A tyrosine on one of the target's helices, flanked in sequence by a threonine and a glutamate, offered a binder both an aromatic surface and backbone groups for hydrogen bonding. The target was the phosphatase-like domain of a bacterial beta-lactamase hydrolase-like protein, and the binder was a 91-residue minibinder. Every structure and every statement about binding here was computed, not measured.

Target sequence: MSNTKKVSEDLSAAGQPTPEELKQAAQEGFKSVLNLRSPDEPGFLSDEQQQAQAAGLQYANIPLKPSEANQELTEAAIQEIENLPKPILIHCAAGARAGGIALISNAISEGLTYEEISQKAQELGFNLEQPHLKQFLLEKYIAKQAEKS

Starting binder sequence: QSLRRRRKLTEEEERLFRELAEREIRRHGLSVSSFVLEALKKTPDFYVMDPRTNEFFRLTIDEGVSLEEQERQFRKFLRRIRREELRRRRQ

Folding the sequences together gives this model.
């Protein structure tokens, strides 16, 4: 499956999978698919849930727009990752949203420093310097620490 | 506390804090580019963070702490970072 990147043992990020790629993902041991595309986004596949379930994958959709961050929806995606059976195939159209969400979720769970998150993003070819992702990470990670101190 | 998290800094307030932070960073012999400087969307806070450790200092318009006291505490934070920087160079 082209454009798939393993972010952690539990999380892989990709662009839009085909039905055949969903079957392959199930055969490779994935347990669930997290679709980050919005229903009104060009190229959204309205039958993907049915195809994922037919392949034996649990399916969730958290609609993140490609150019418009929404902190509540981003938090919902992170929470969904915590609840879905692993490993998870996270995807969007081209993989950028999926990579960002996977990295943030992995960083929180492993307690990575901002420098470590940034280095991992660079190695995998994802850009966390997008203002929406950067501010989400600072709010979730730093503001939560400030509450505890 | 939770009510303060619903208000963000105005553009002018953010500019003031950014200018203050950058000036103090340079005064202490540190590079501005070595820090992450960001206002948060839902709180009246401006953060100065060392990305190597996630240690940060929070500048805020919170009524509980004067700007002068915040500047004094910020200078202590920067002096500690400067000492750590010098220690790393010796290793």
């Amino acid at each position: 499956m082209s454009n798939t990147k393993k972010v952690s043992e539990d999380l892989s990020a990709a662009g839009q999978p085909t039905p055949e790629e969903l079957k392959q993902a199930a055969q490779e041991g994935f347990k669930s698919v997290l679709n980050l595309r919005s229903p009104d986004e060009p190229g959204f596949l309205s039958d993907e849930q049915q195809q994922a379930q037919a392949a034996g994958l649990q399916y969730a959709n958290i609609p993140l727009k490609p150019s418009e961050a929404n902190q509540e929806l981003t938090e919902a995606a992170i929470q969904e990752i915590e609840n879905l059976p692993k490993p998870i195939l996270i995807h969007c159209a081209a993989g950028a949203r999926a990579g960002g969400i996977a990295l943030i979720s992995n960083a929180i769970s492993e307690g990575l420093t901002y420098e470590e998150i940034s280095q991992k993003a660079q190695e995998l070819g994802f850009n966390l310097e997008q203002p929406h992702l950067k501010q989400f990470l600072l709010e979730k990670y730093i503001a939560k620490q400030a509450e505890k101190s | 506390q939770s009510l303060r998290r619903r208000r963000k800094l105005t553009e002018e307030e953010e500019r003031l804090f950014r200018e203050l932070a950058e000036r103090e960073i340079r005064r202490h012999g540190l590079s501005v580019s070595s820090f992450v400087l960001e206002a948060l969307k839902k709180t009246p806070d401006f953060y100065v963070m060392d990305p190597r450790t996630n240690e940060f200092f929070r500048l805020t318009i919170d009524e509980g702490v004067s700007l002068e006291e915040q500047e004094r505490q910020f200078r202590k934070f920067l002096r500690r970072i400067r000492r750590e920087e010098l220690r790393r160079r010796r290793q």

In the starting model, the binder's V36, M49 and P51 gathered around that tyrosine, Y114. Binder residues E38 to K41 ran along the target helix bearing K134, Q135, L138 and E139, while binder Y47 and F56 reached its I142. A script chose the substitutions, and each mutant was built from and compared with the best design so far, called the current lead.

## Mutant 1: G64S

G64S was strongly disfavored by the calculation. The binder's G64 lay in a loop with no lasting target contact, yet with serine the binder could not be placed reliably. Glycine permits backbone angles that other residues resist, so the loop may have needed it.

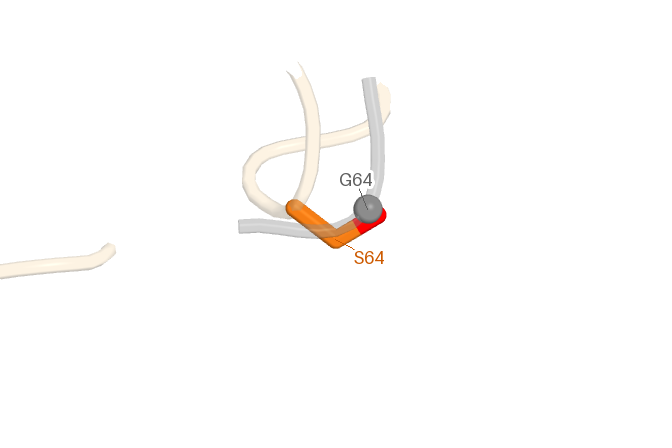
G64S is shown with no target residue nearby; in close-ups the old side chain is gray, the new one orange and target residues blue. Only one of the repeated predictions is pictured each time, with dashes for its possible hydrogen bonds; the text goes by what most predictions agree on, which may be fewer bonds.

## Mutant 2: M49F

With M49F, predicted affinity was lower. The methionine, on the binder's second strand, had rested against target Y114 and L138, whereas phenylalanine left the binding mode uncertain. Both are hydrophobic, but a rigid ring probably could not follow this surface as a flexible chain did.

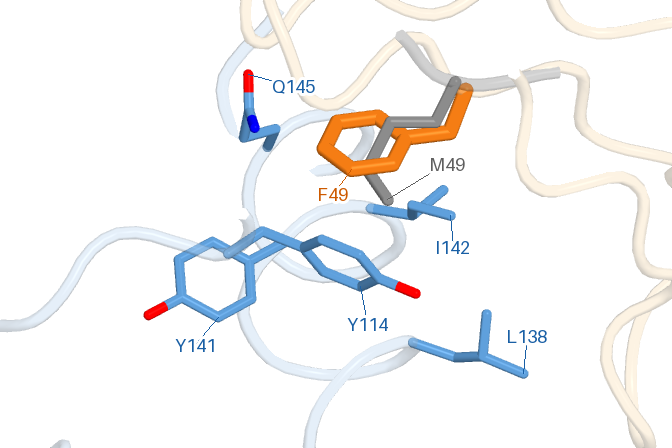
M49F is shown with target Y114, L138, Y141 and I142.

## Mutant 3: R5A and E38R

Together, R5A and E38R gave much lower predicted affinity. The binder's R5 had no regular target contact, but E38, on the first strand, had touched target L138 and formed a salt bridge with K134. No dependable complex emerged. Placing arginine beside a lysine was the likelier problem, although the substitutions were not tested separately.

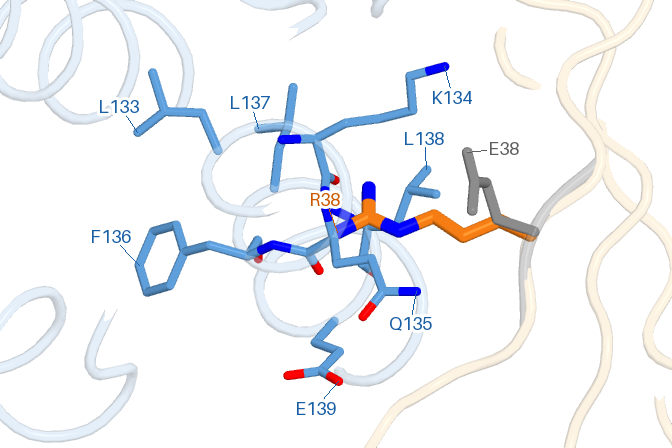
E38R is shown with target K134, Q135 and L138.

## Mutant 4: N54Y

The calculation heavily disfavored N54Y. On the binder's third strand, the asparagine had fitted against target T113 and Y141 and hydrogen-bonded to the backbone of Y114. Tyrosine yielded no convincing arrangement, presumably because it was too bulky and lacked the short amide that reached the backbone.

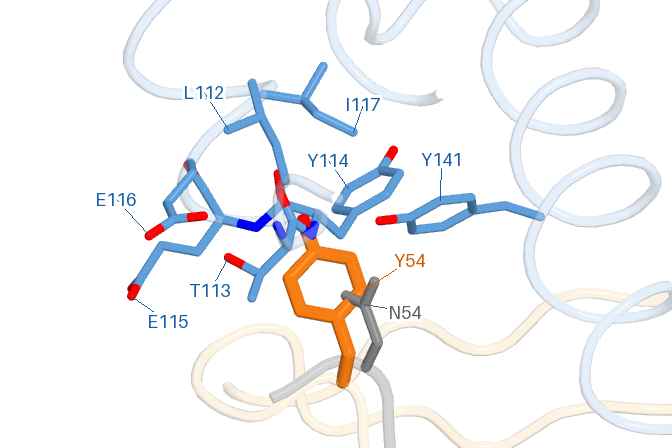
N54Y is shown with target T113, Y114 and Y141.

## Mutant 5: V32E

V32E raised predicted affinity greatly and became the current lead. Neither residue at this binder loop position kept contact with the target. Elsewhere, the binder's E38 side chain and K41 backbone gained hydrogen bonds to target Q135, and R52 came against target E115. The effect appeared indirect, perhaps because a polar residue settled the loop leading into the first strand.

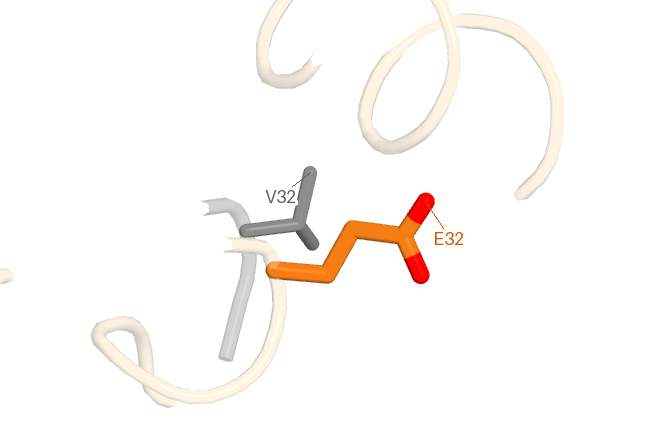
V32E is shown with no target residue close enough to draw.

## Mutant 6: K42R and F56W

The pair K42R and F56W was sharply disfavored by the calculation. The binder's loop residue K42 had not engaged the target, while F56, on the third strand, had covered target I142, A143 and A146. The mutant could not be positioned with confidence. The larger tryptophan may have fitted that patch poorly, but a contribution from K42R could not be excluded.

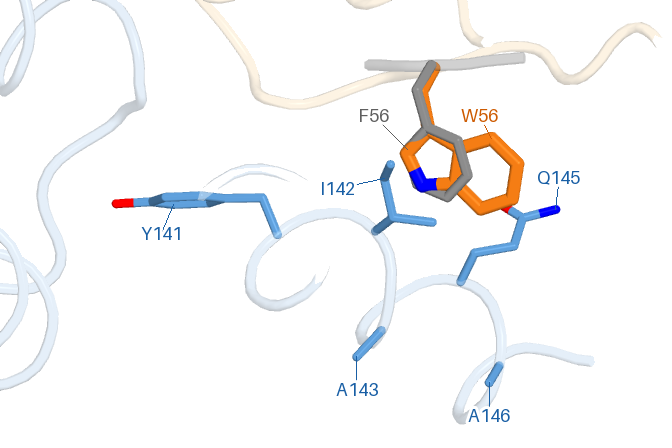
F56W is shown with target I142, A143, Q145 and A146.

## Mutant 7: K41P

Predicted affinity fell steeply with K41P. The binder's loop lysine had leaned on target Q135 and hydrogen-bonded to it through the backbone, and proline left no well-defined complex. Proline has no amide hydrogen and restricts the chain, so it plausibly conflicted with the way this lead held Q135.

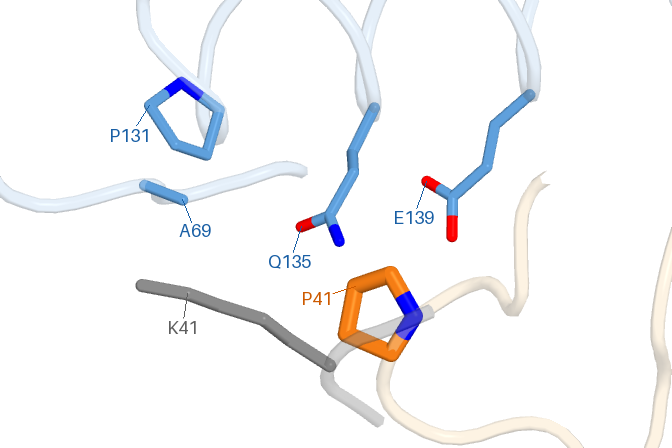
K41P is shown with target P131, Q135 and E139.

## Mutant 8: I61G

I61G gave far lower predicted affinity. This binder loop residue had no persistent target contact, so the interface did not explain why the binding mode became uncertain. Removing a hydrophobic side chain and freeing the backbone may have loosened the binder's own fold.

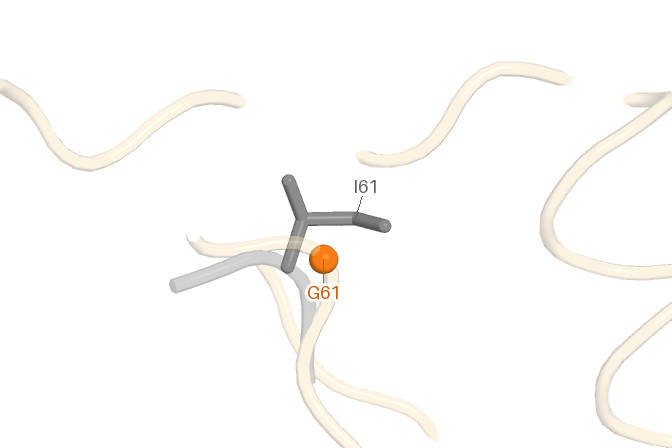
I61G is shown without any neighboring target residue.

## Mutant 9: L16E

L16E was favored by the calculation and was carried forward in the current lead. Position 16, in the binder's first helix, stayed clear of the target with either side chain. The contacts offered no explanation, though glutamate could have suited solvent exposure or the binder's many basic residues.

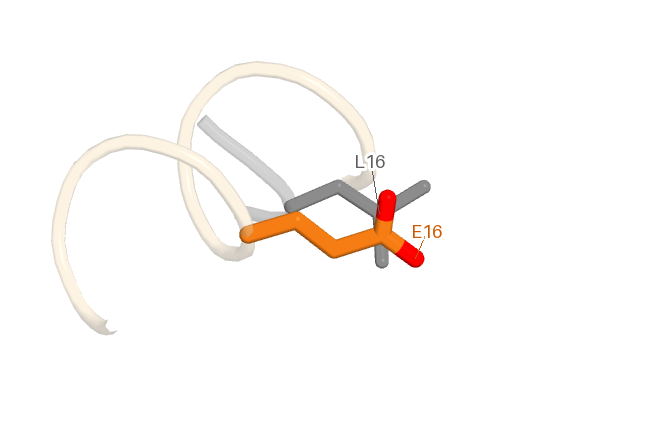
L16E is shown with no target residue in range.

## Mutant 10: I61G

Made in the lead that now carried E16, I61G was again strongly disfavored by the calculation. As before, the isoleucine had not touched the target consistently, and glycine gave no reliable placement. The repetition supported a structural role within the binder.

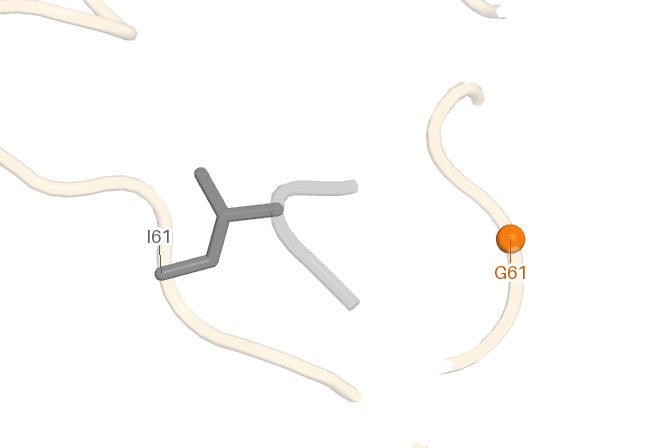
I61G is shown with no target residue nearby.

## Mutant 11: K41P and K76R

Combining K41P with K76R lowered predicted affinity markedly. Position 76, in the binder's second helix, remained away from the target. P41 lost the lysine's contact and backbone hydrogen bond with target Q135. The hydrogen bonds from binder E38 and the A39 backbone to Q135 also disappeared, as did one from the P51 backbone to target T113. The pattern suggested that proline had disturbed its neighbors.

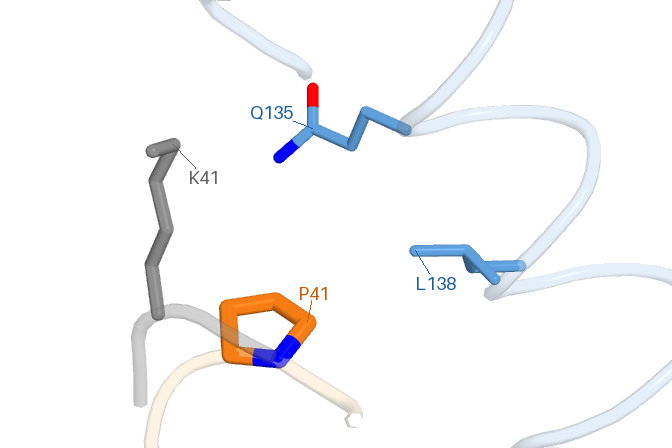
K41P is shown with target Q135 and L138.

## Mutant 12: K76R

K76R alone left predicted affinity essentially unchanged, and it was not kept. Both side chains are positive, and neither engaged the target. This pointed to K41P as the source of the preceding loss.

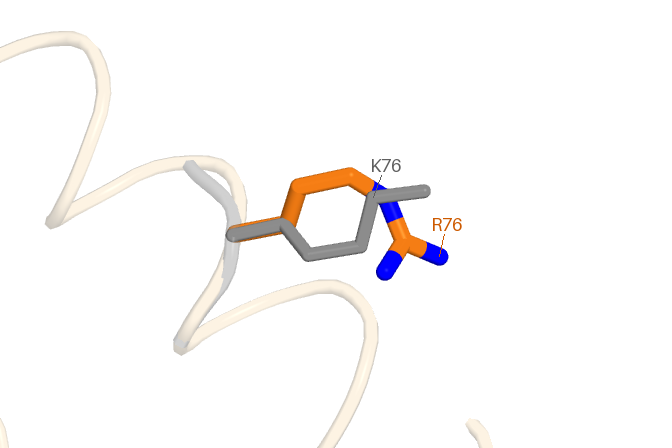
K76R is shown with no target residue close enough to draw.

## Mutant 13: E38M and P51A

With E38M and P51A, predicted affinity was higher, and both entered the current lead. The binder's M38 gave up the salt bridge to target K134 and the hydrogen bond to Q135, and instead lay along K134, Q135 and L138. The backbones of binder A39 and K41 also released Q135.

In the loop between the second and third strands, A51 retained proline's contacts and backbone-to-backbone hydrogen bonds with target Y114 and E115, though not the bond to T113. Predicted binding thus improved despite the loss of polar contacts, but this mutant alone could not show which substitution was responsible.

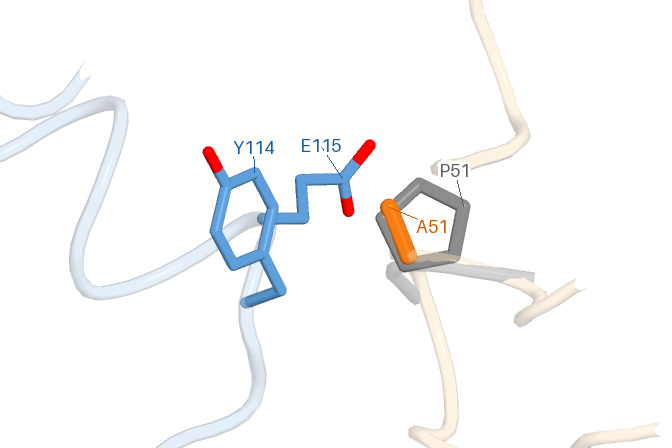
P51A is shown with target Y114 and E115.

## Mutant 14: A51P

The reversion A51P was strongly disfavored by the calculation. Proline preserved the backbone hydrogen bonds to target Y114 and E115 but no longer nestled against E115, while the binder's A39 regained its backbone bond to Q135. Because M38 was still present, this isolated a benefit of alanine. Its smaller, less constrained structure may have let the loop sit more comfortably against the target backbone.

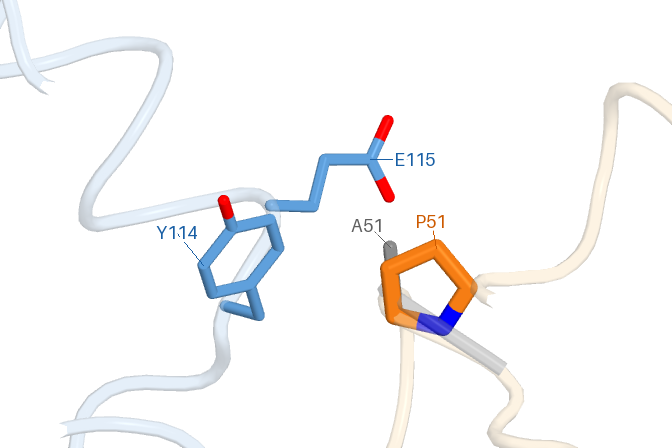
A51P is shown with target Y114 and E115.

## Mutant 15: K41P

In this lead, K41P made no appreciable difference to predicted affinity and was not adopted. Proline touched target Q135 just as lysine had. The binder's K41 no longer made a backbone hydrogen bond there, which probably explained why a previously costly substitution was now tolerated.

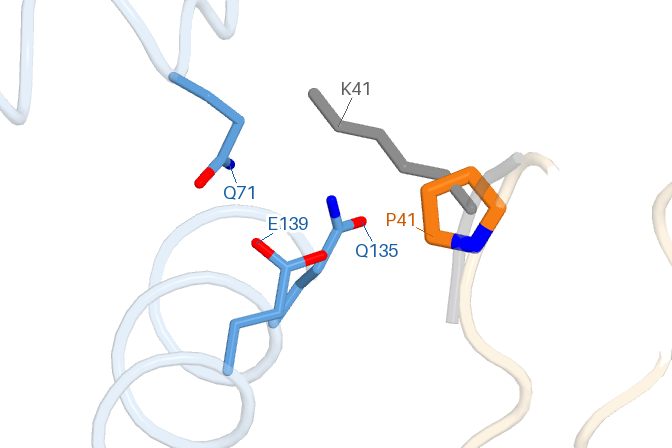
K41P is shown with target Q71, Q135 and E139.

## Mutant 16: M38E and K41P

The calculation neither favored nor disfavored M38E with K41P, so the current lead stood. Binder E38 restored the salt bridge to target K134 and kept contact with L138, but lost methionine's contact with Q135. P41 only grazed Q135 and E139, while binder L40 and Y47 closed onto L138. Since K41P alone had been neutral, glutamate and methionine seemed comparable at position 38, implying that alanine supplied most of the gain in mutant 13.

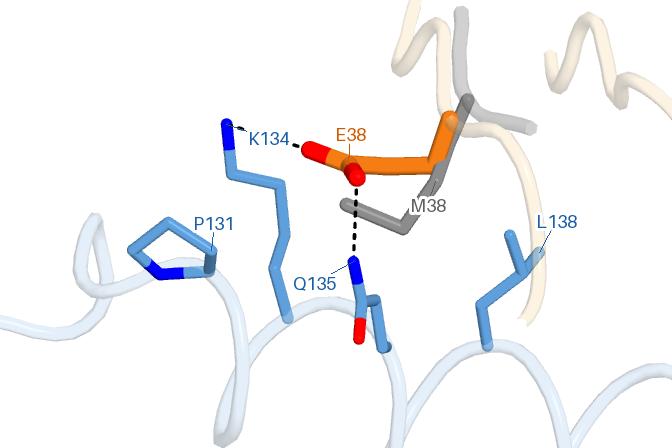
M38E is shown with target K134, Q135 and L138.

## Mutant 17: E11P and K41P

Predicted affinity stayed about level with E11P and K41P, and neither was retained. Binder position 11 was off the interface before and after, and P41 again preserved the contact with target Q135. Proline is often accommodated near the start of a helix, which may have applied at position 11.

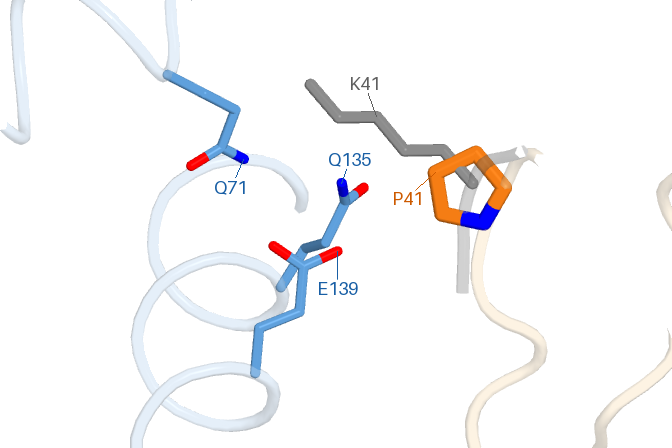
K41P is shown beside target Q71, Q135 and E139.

## Mutant 18: L40F and E55K

L40F with E55K gave much lower predicted affinity. The binder's loop residue L40 had lain against target E139, and E55, on the third strand, had only brushed Q145. The mutant had no trustworthy binding mode. Crowding by the aromatic ring and the reversal of charge were both possible causes, and this pairing could not distinguish them.

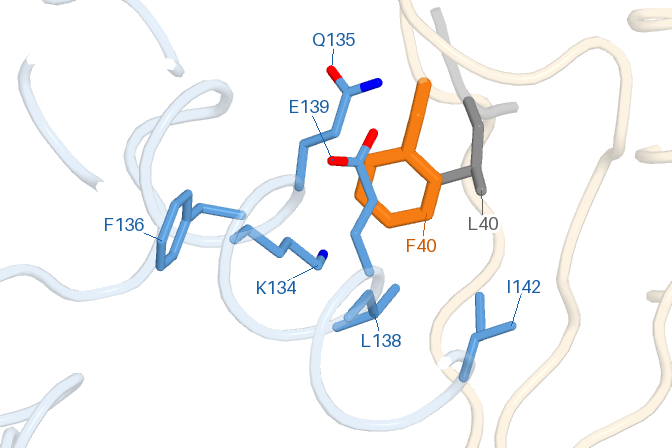
L40F is shown with target L138, E139 and I142.

## What the target wants

The best design was mutant 13, which carried L16E, V32E, E38M and P51A. Its modelled interface was confident, and its predicted affinity was far higher than that of the starting binder.

Final binder sequence: QSLRRRRKLTEEEEREFRELAEREIRRHGLSESSFVLMALKKTPDFYVMDARTNEFFRLTIDEGVSLEEQERQFRKFLRRIRREELRRRRQ

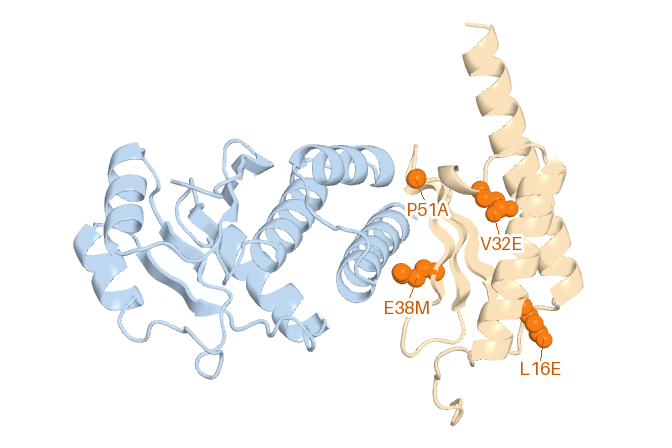
The final complex is shown with the target pale blue, the binder pale orange and side chains that differ from the start as orange spheres.

The predictions favored a binder whose loop paired with the backbone of target Y114 and E115. This was best served by alanine rather than proline at binder position 51, with R52 against E115 and the small amide of N54 bonding to the Y114 backbone. Hydrophobic side chains covered the adjoining surface: the binder's V36 met Y114, flexible M49 spanned Y114, L138 and Y141, and Y47 and F56 lay against I142.

Near target K134 and L138, binder position 38 accepted methionine or glutamate, so the salt bridge appeared optional. L40 against E139 and K41 against Q135 completed the interface. Away from it, the calculations favored glutamate at binder positions 16 and 32 and the retention of G64 and I61.

The predictions argued against aromatic replacements for M49 and N54, and against proline at position 41 when that backbone bonded to Q135. E38R, F56W, L40F and E55K also warranted caution, although each was disfavored only in combination with another substitution.